Binder design against an XRE family transcriptional regulator

The target, an XRE family regulator from Sporomusaceae (possibly a single domain): MNDVGKRVLDLRQQKGWSQYKLYKLAEIGQTTLSEIESGKKVPTVTTLAKICKALEISLSDFFSEYETITANHHDDDIDKLPDHIKKELDIAKEFILYKHGIKKTSSDK

The starting minibinder, 78 residues long: SRSLEILALILRSLKRAAKKLPSDLTDEQKDEVIADMNRVVRRFIAKDLPDLKDYMARMKFKGNILEIELLRRKPKNQ

Computed backbone of the complex, before any changes:
Amino acid sequence: MNDVGKRVLDLRQQKGWSQYKLYKLAEIGQTTLSEIESGKKVPTVTTLAKICKALEISLSDFFSEYETITANHHDDDIDKLPDHIKKELDIAKEFILYKHGIKKTSSDK
Amino acid sequence: SRSLEILALILRSLKRAAKKLPSDLTDEQKDEVIADMNRVVRRFIAKDLPDLKDYMARMKFKGNILEIELLRRKPKNQ
């Protein structure tokens, strides 16, 4: 079902990994991972074990439950960020906007 | 919960920054944006908010809008 694929997607993104890094470390195909994460394909137990090994978690960890936290509900007080966090965050945001706002192929680097 | 307020503000700032991205990103490019933003969040948690180590941000583009949920991993011996 799509719950397993969504869980793979969530865990990969929590690590800050691209699909490339996960499918290379798990030694599975790019299309296999893409179809698993989109819910088009249910992974075999063997494929899921490879994914968990790459993520450095057990199958028990893979099925850990998460709870939604409502702390980000309707809070606009950005000025309460400590100065050092605000500065680092602004730099990180500028880097992300620069990196993804420029439409070049990887060969232009 | 001061740490949690700080994390919520970081996430909102990232959501606002995502509005400035091109509207024609491919799904692969959107995935790369999410990966970059999660690396930022993970770094802040590790350096400045270590009491939130069991938290994660689930990010998903709905069209051109970045949606962010804050999740907490439940204890294993639940």

The binder's first helix lies along target residues from D76 to L97. Its second helix spans target R12 to W17 and the target helix bearing H84 to H100, while one strand pairs with target E65 to I69. Structures and binding effects alike are computed estimates, presumably sensible but never measured. Each candidate is compared with the parent sequence, the best design so far. Residues belong to the binder unless marked as the target's.

1. F44W, D48L and R58K alter a ring resting against target I85, E88 and L89, a hydrogen bond to target H84, and a salt bridge to target D10. The result is a large predicted loss. W44 keeps the same neighbors, but both polar links disappear, which may explain the cost.

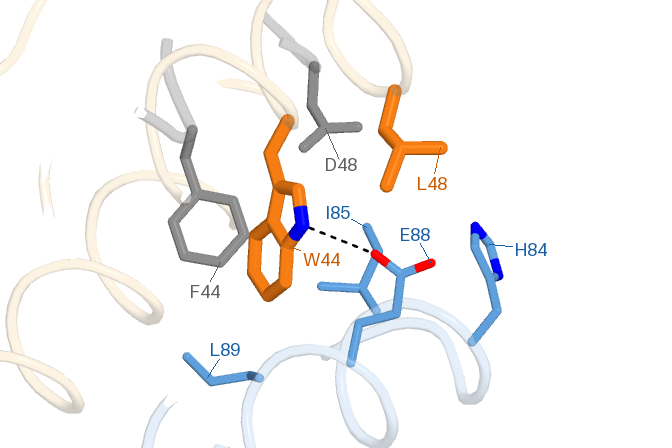
F44W and D48L beside target H84, I85, E88 and L89, with old side chains gray, new ones orange and target residues blue. Here and below, any dashes link polar atoms that lie close in one sampled model; the text follows the consensus of the predictions, so the two can differ.

2. This candidate combines R12M, M37F, R42Q and R72E. The old residues respectively bridge to target D76, touch target I96, hydrogen-bond to target K15, and lie along target E67 and I69. The set is expected to enhance affinity and becomes the parent sequence. M12 meets target H73, Q42 meets target Q14, and E72 preserves the backbone pairing. The F37 ring may cover target I96 better, though no substitution is tested alone.

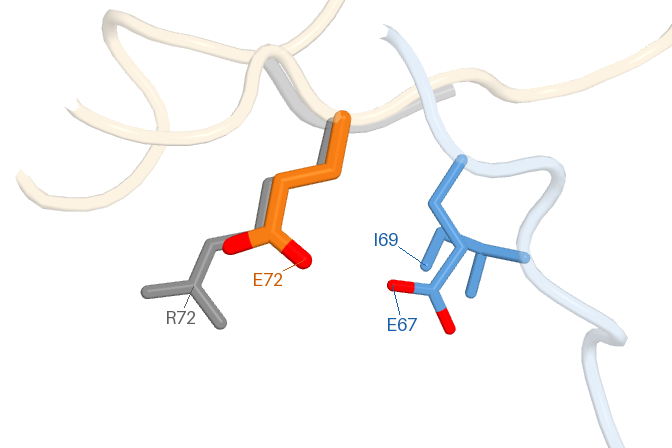
R72E beside target E67 and I69.

3. D31Y, V40K and Q42M replace the salt-bridge partner of target R12 and side chains touching target A92 and Q14. A predicted loss follows. K40 and M42 retain their neighbors, but Y31 only grazes target R12. Losing a charge pair and placing lysine against a nonpolar alanine are both plausible costs.

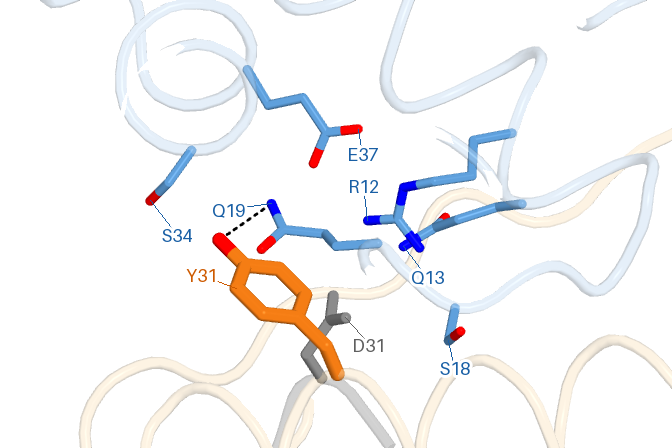
D31Y near target R12, Q13, S18 and Q19.

4. F44R, L70F and L71S change the ring against target I85 and L89 and the strand leucines against target Y66, T68 and I69. Predicted affinity falls sharply. The binder cannot be placed reliably, so its new contacts are unknown. Making two hydrophobic contact residues polar is a likely cause.

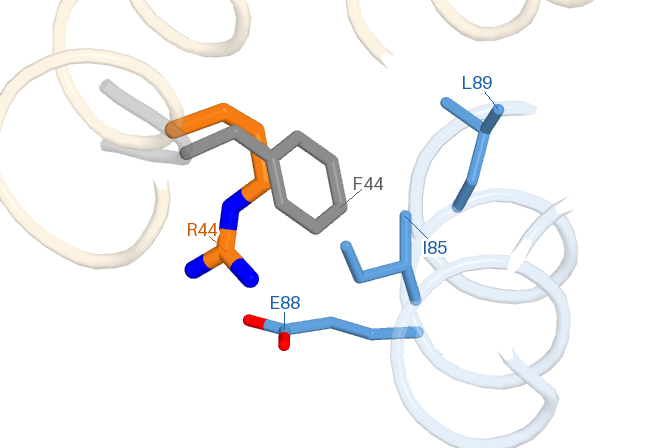
F44R, overlaid on the parent's pose, near target I85, E88 and L89.

5. In L21R and L70S, the first leucine touches target L97, and the second holds target I69 through both backbone and side chain. The pair is expected to reduce affinity greatly. The binder shifts, leaving R21 without a steady partner and S70 just brushing target S64. One or both leucines probably help fix its position.

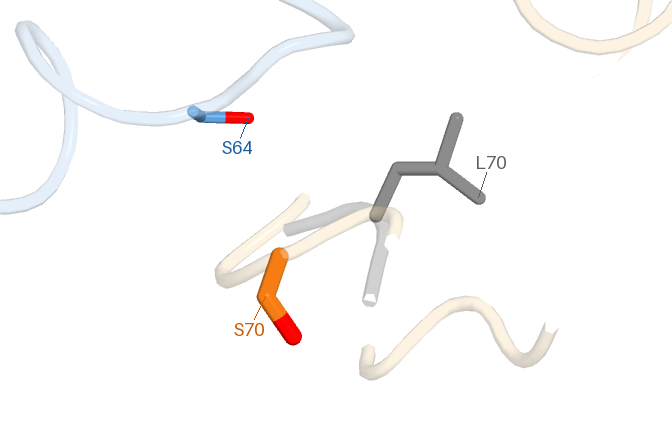
L70S near target S64, with the parent overlaid on the new pose.

6. R39Q and M56V act on an arginine against target G16 and a methionine reaching target D10, Q14 and Y66. This is a predicted loss. Q39 adds a hydrogen bond to the backbone of target G16, but V56 reaches only target Q14, suggesting that valine is too short here.

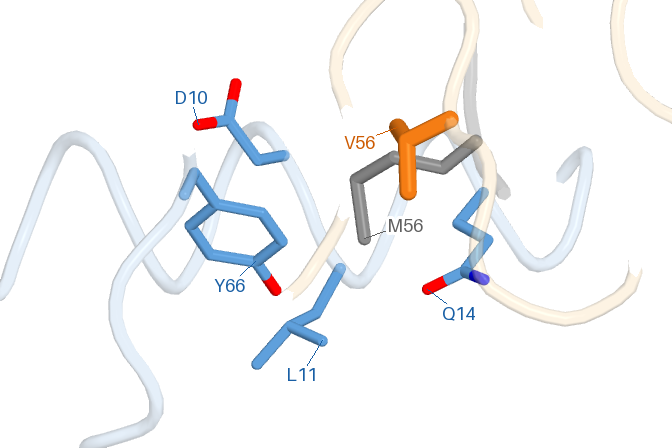
M56V among target D10, L11, Q14 and Y66.

7. M12S, I34V and F37G change residues that touch target H73, Q13 and I96, respectively. Affinity is expected to drop. S12 and V34 have no lasting contact, and G37 scarcely reaches target I96. The smaller residues probably bury less surface, and glycine may also loosen the helix.

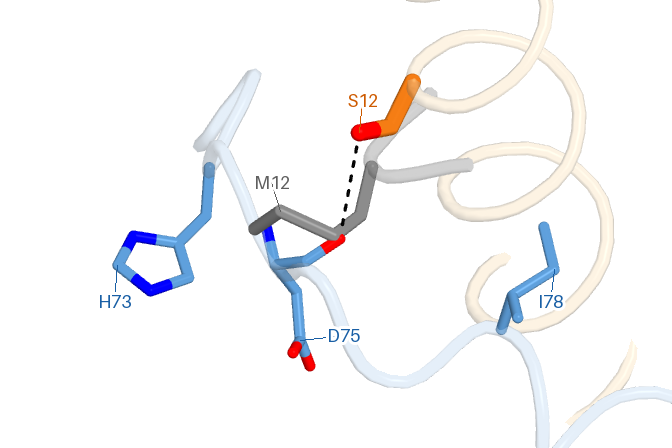
M12S near target H73, D75 and I78.

8. Next come L25I, A35V and E72D. In the parent sequence, L25 grazes target H100, A35 touches target G16, and E72 pairs with the backbone of target E67. Predicted affinity is essentially unchanged, and the parent sequence stays. V35 adds contact with target W17, while D72 keeps the pairing but brings its charge near target E67. These small effects may cancel.

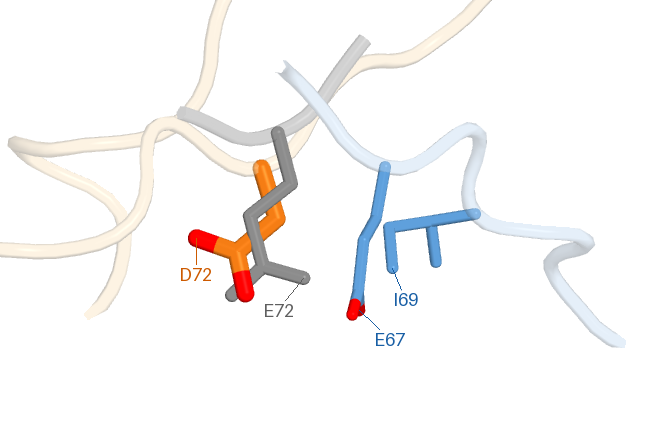
E72D beside target E67 and I69.

9. L9F, L71A and K76Y involve a leucine against target D77 and L81, another against target Y66 and T68, and a salt bridge to target D61. The predicted loss is large. F9 keeps target L81, but the bridge goes, A71 only skims the target strand, and L70 no longer rests against target I69. Looser strand packing is a plausible contributor.

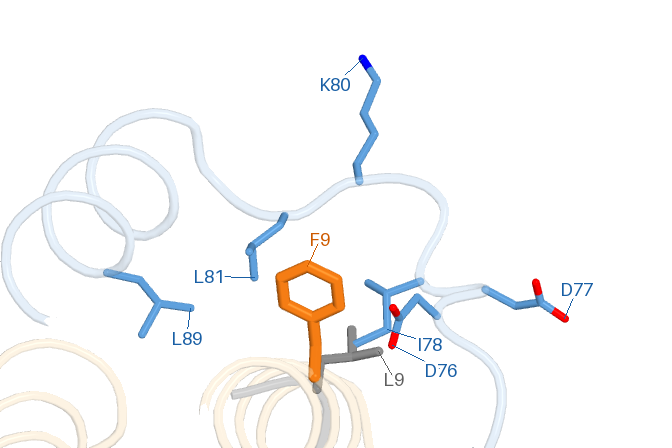
L9F near target D77, I78, K80 and L81.

10. K20R, R39K and R58Q exchange residues that touch target L97, touch target G16, and bridge to target D10. They are expected to reduce affinity. R20 gains a salt bridge to target E94, but Q58 holds target D10 by only a hydrogen bond, and K76 loses target D61. The new charge pair apparently does not repay these losses.

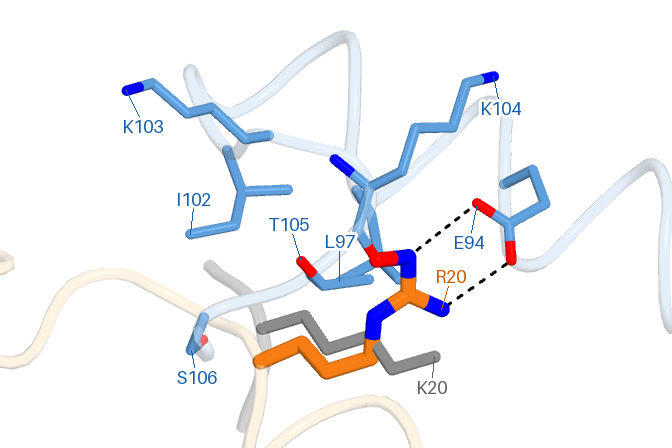
K20R near target E94, L97 and I102.

11. A8W and T26S change an alanine that just reaches target A71 and a loop threonine with no steady partner. The outcome is a predicted gain, and both enter the parent sequence. W8 lies against target A71, and L9 adds target D76. Since S26 still has no partner, added surface from tryptophan is a plausible explanation, although the two effects are not separated.

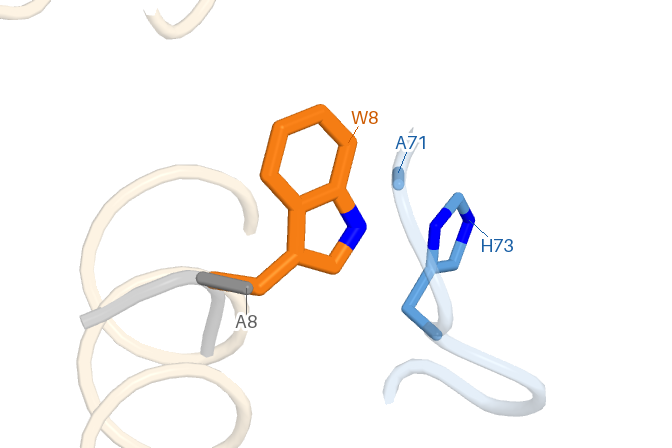
A8W beside target A71 and H73.

12. A17K, A35P and E72A fall at contacts with target K93, target G16 and the target strand. A large predicted loss results. K17 bridges to target E94 and A72 keeps the backbone pairing, yet L14, K20 and P22 lose contacts with target L89, L97 and G101. Proline, lacking a backbone NH, may distort the second helix.

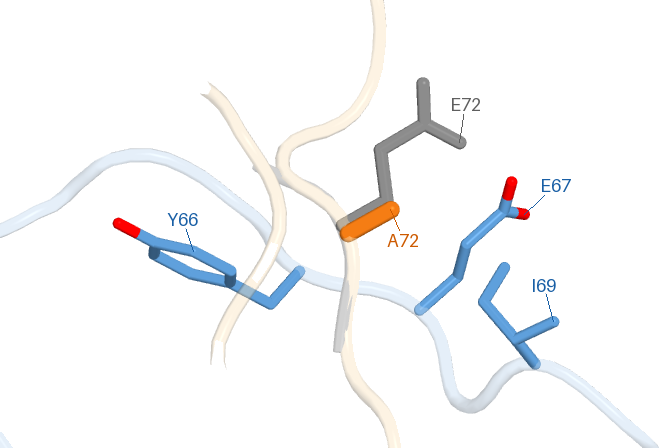
E72A beside target Y66, E67 and I69.

13. I34M and D48S replace a contact with target Q13 and an acid that hydrogen-bonds to target H84 beside target I85. Predicted affinity declines. M34 and S48 only brush target Q13 and I85, respectively. As in the first candidate, the bond to target H84 is gone, probably because serine cannot reach.

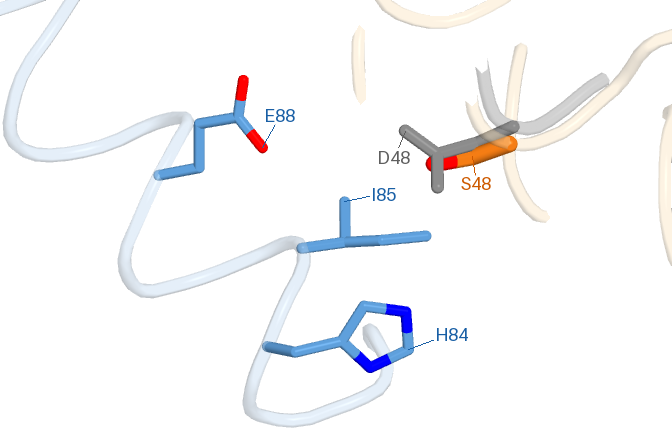
D48S near target H84, I85 and E88.

14. A17E, L21T and A35R modify the neighbors of target K93, L97 and G16. Together they give a predicted loss. E17 forms a salt bridge with target K93, but T21 trades target L97 for target I102. R35 spreads over target Q13 and G16 to S18 while approaching target R12. Charge repulsion and the missing leucine may outweigh the added contacts.

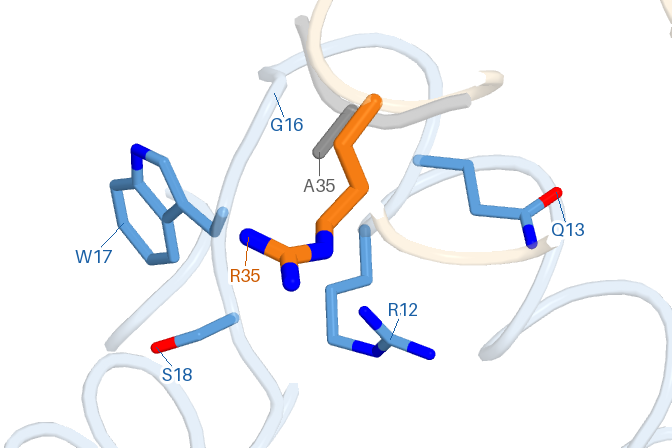
A35R among target R12, Q13, G16, W17 and S18.

15. L14F, R39I and D48E change a leucine against target L89 and K93, an arginine bonded to the backbone of target G16, and the partner of target H84. They are expected to enhance affinity and are carried forward. F14 and E48 keep their contacts, I39 touches target G16 without the hydrogen bond, and A17 gains target L97. Fuller hydrophobic packing may help, but the contacts do not single out a cause.

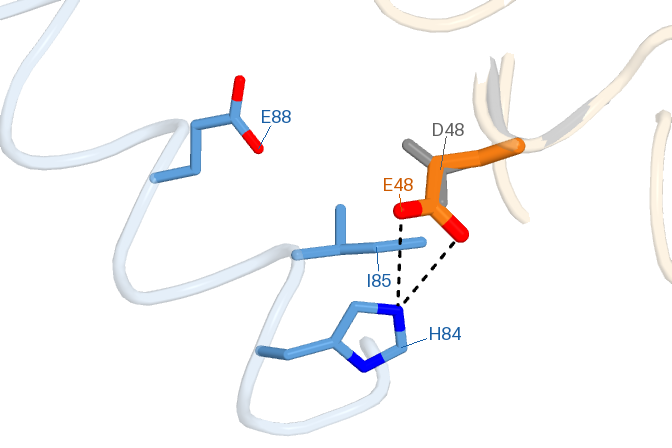
D48E near target H84, I85 and E88.

16. This candidate carries L9N, M12I, D36Y and R43N. L9 and M12 line the target loop from D75 to L81, D36 links to target K99 and H100, and R43 bridges to target E88. Affinity is expected to fall steeply. N9 bonds to the backbone of target D77 and Y36 meets target A92, F95 and I96, but I12 makes little contact and both salt bridges vanish. The new contacts seem a poor exchange.

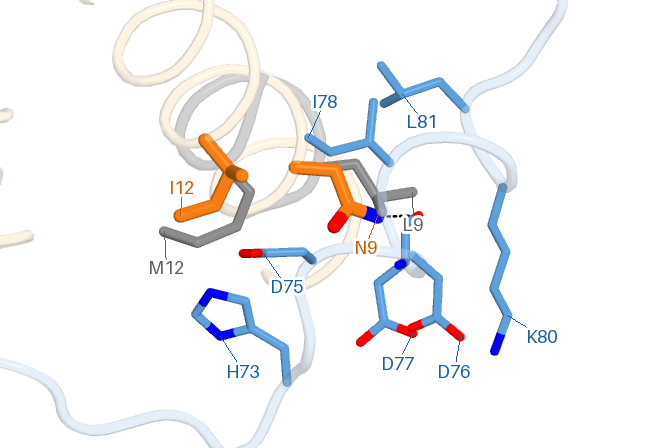
L9N and M12I near target D75, D76, D77 and L81.

Candidate 15 is the best design, a large predicted gain over the start with a confidently modelled interface. It carries A8W, R12M, L14F, T26S, M37F, R39I, R42Q, D48E and R72E.

Its sequence: SRSLEILWLILMSFKRAAKKLPSDLSDEQKDEVIADFNIVVQRFIAKELPDLKDYMARMKFKGNILEIELLERKPKNQ

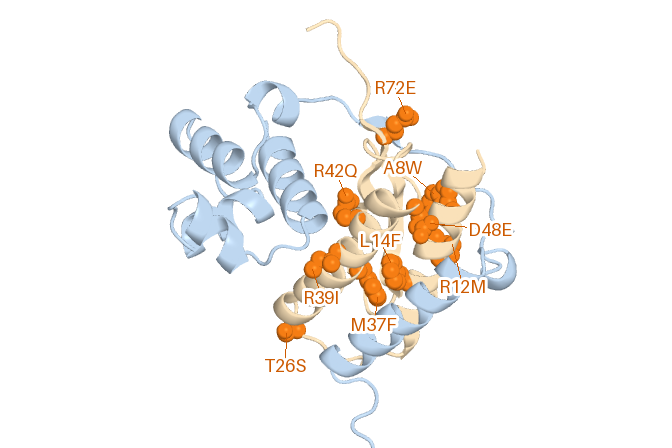
The final complex, with the target pale blue, the binder pale orange and side chains that differ from the start as orange spheres.

Because substitutions come in groups, preferences at single positions are inferences. The predictions favor a hydrophobic face along target L81 to L97, supplied by L9, F14, L21, F37 and F44, with W8 and M12 against the preceding target loop. At the target strand, they favor backbone pairing supported by the long nonpolar side chains of M56, L70 and L71.

Around these patches, they favor matched polar partners: D31 for target R12, D36 for target K99 and H100, R43 for target E88, R58 for target D10, and an acid at 48 for target H84. They disfavor shrinking the hydrophobic contact residues or making them polar, placing glycine or proline in the second helix, and adding positive charge beside target R12.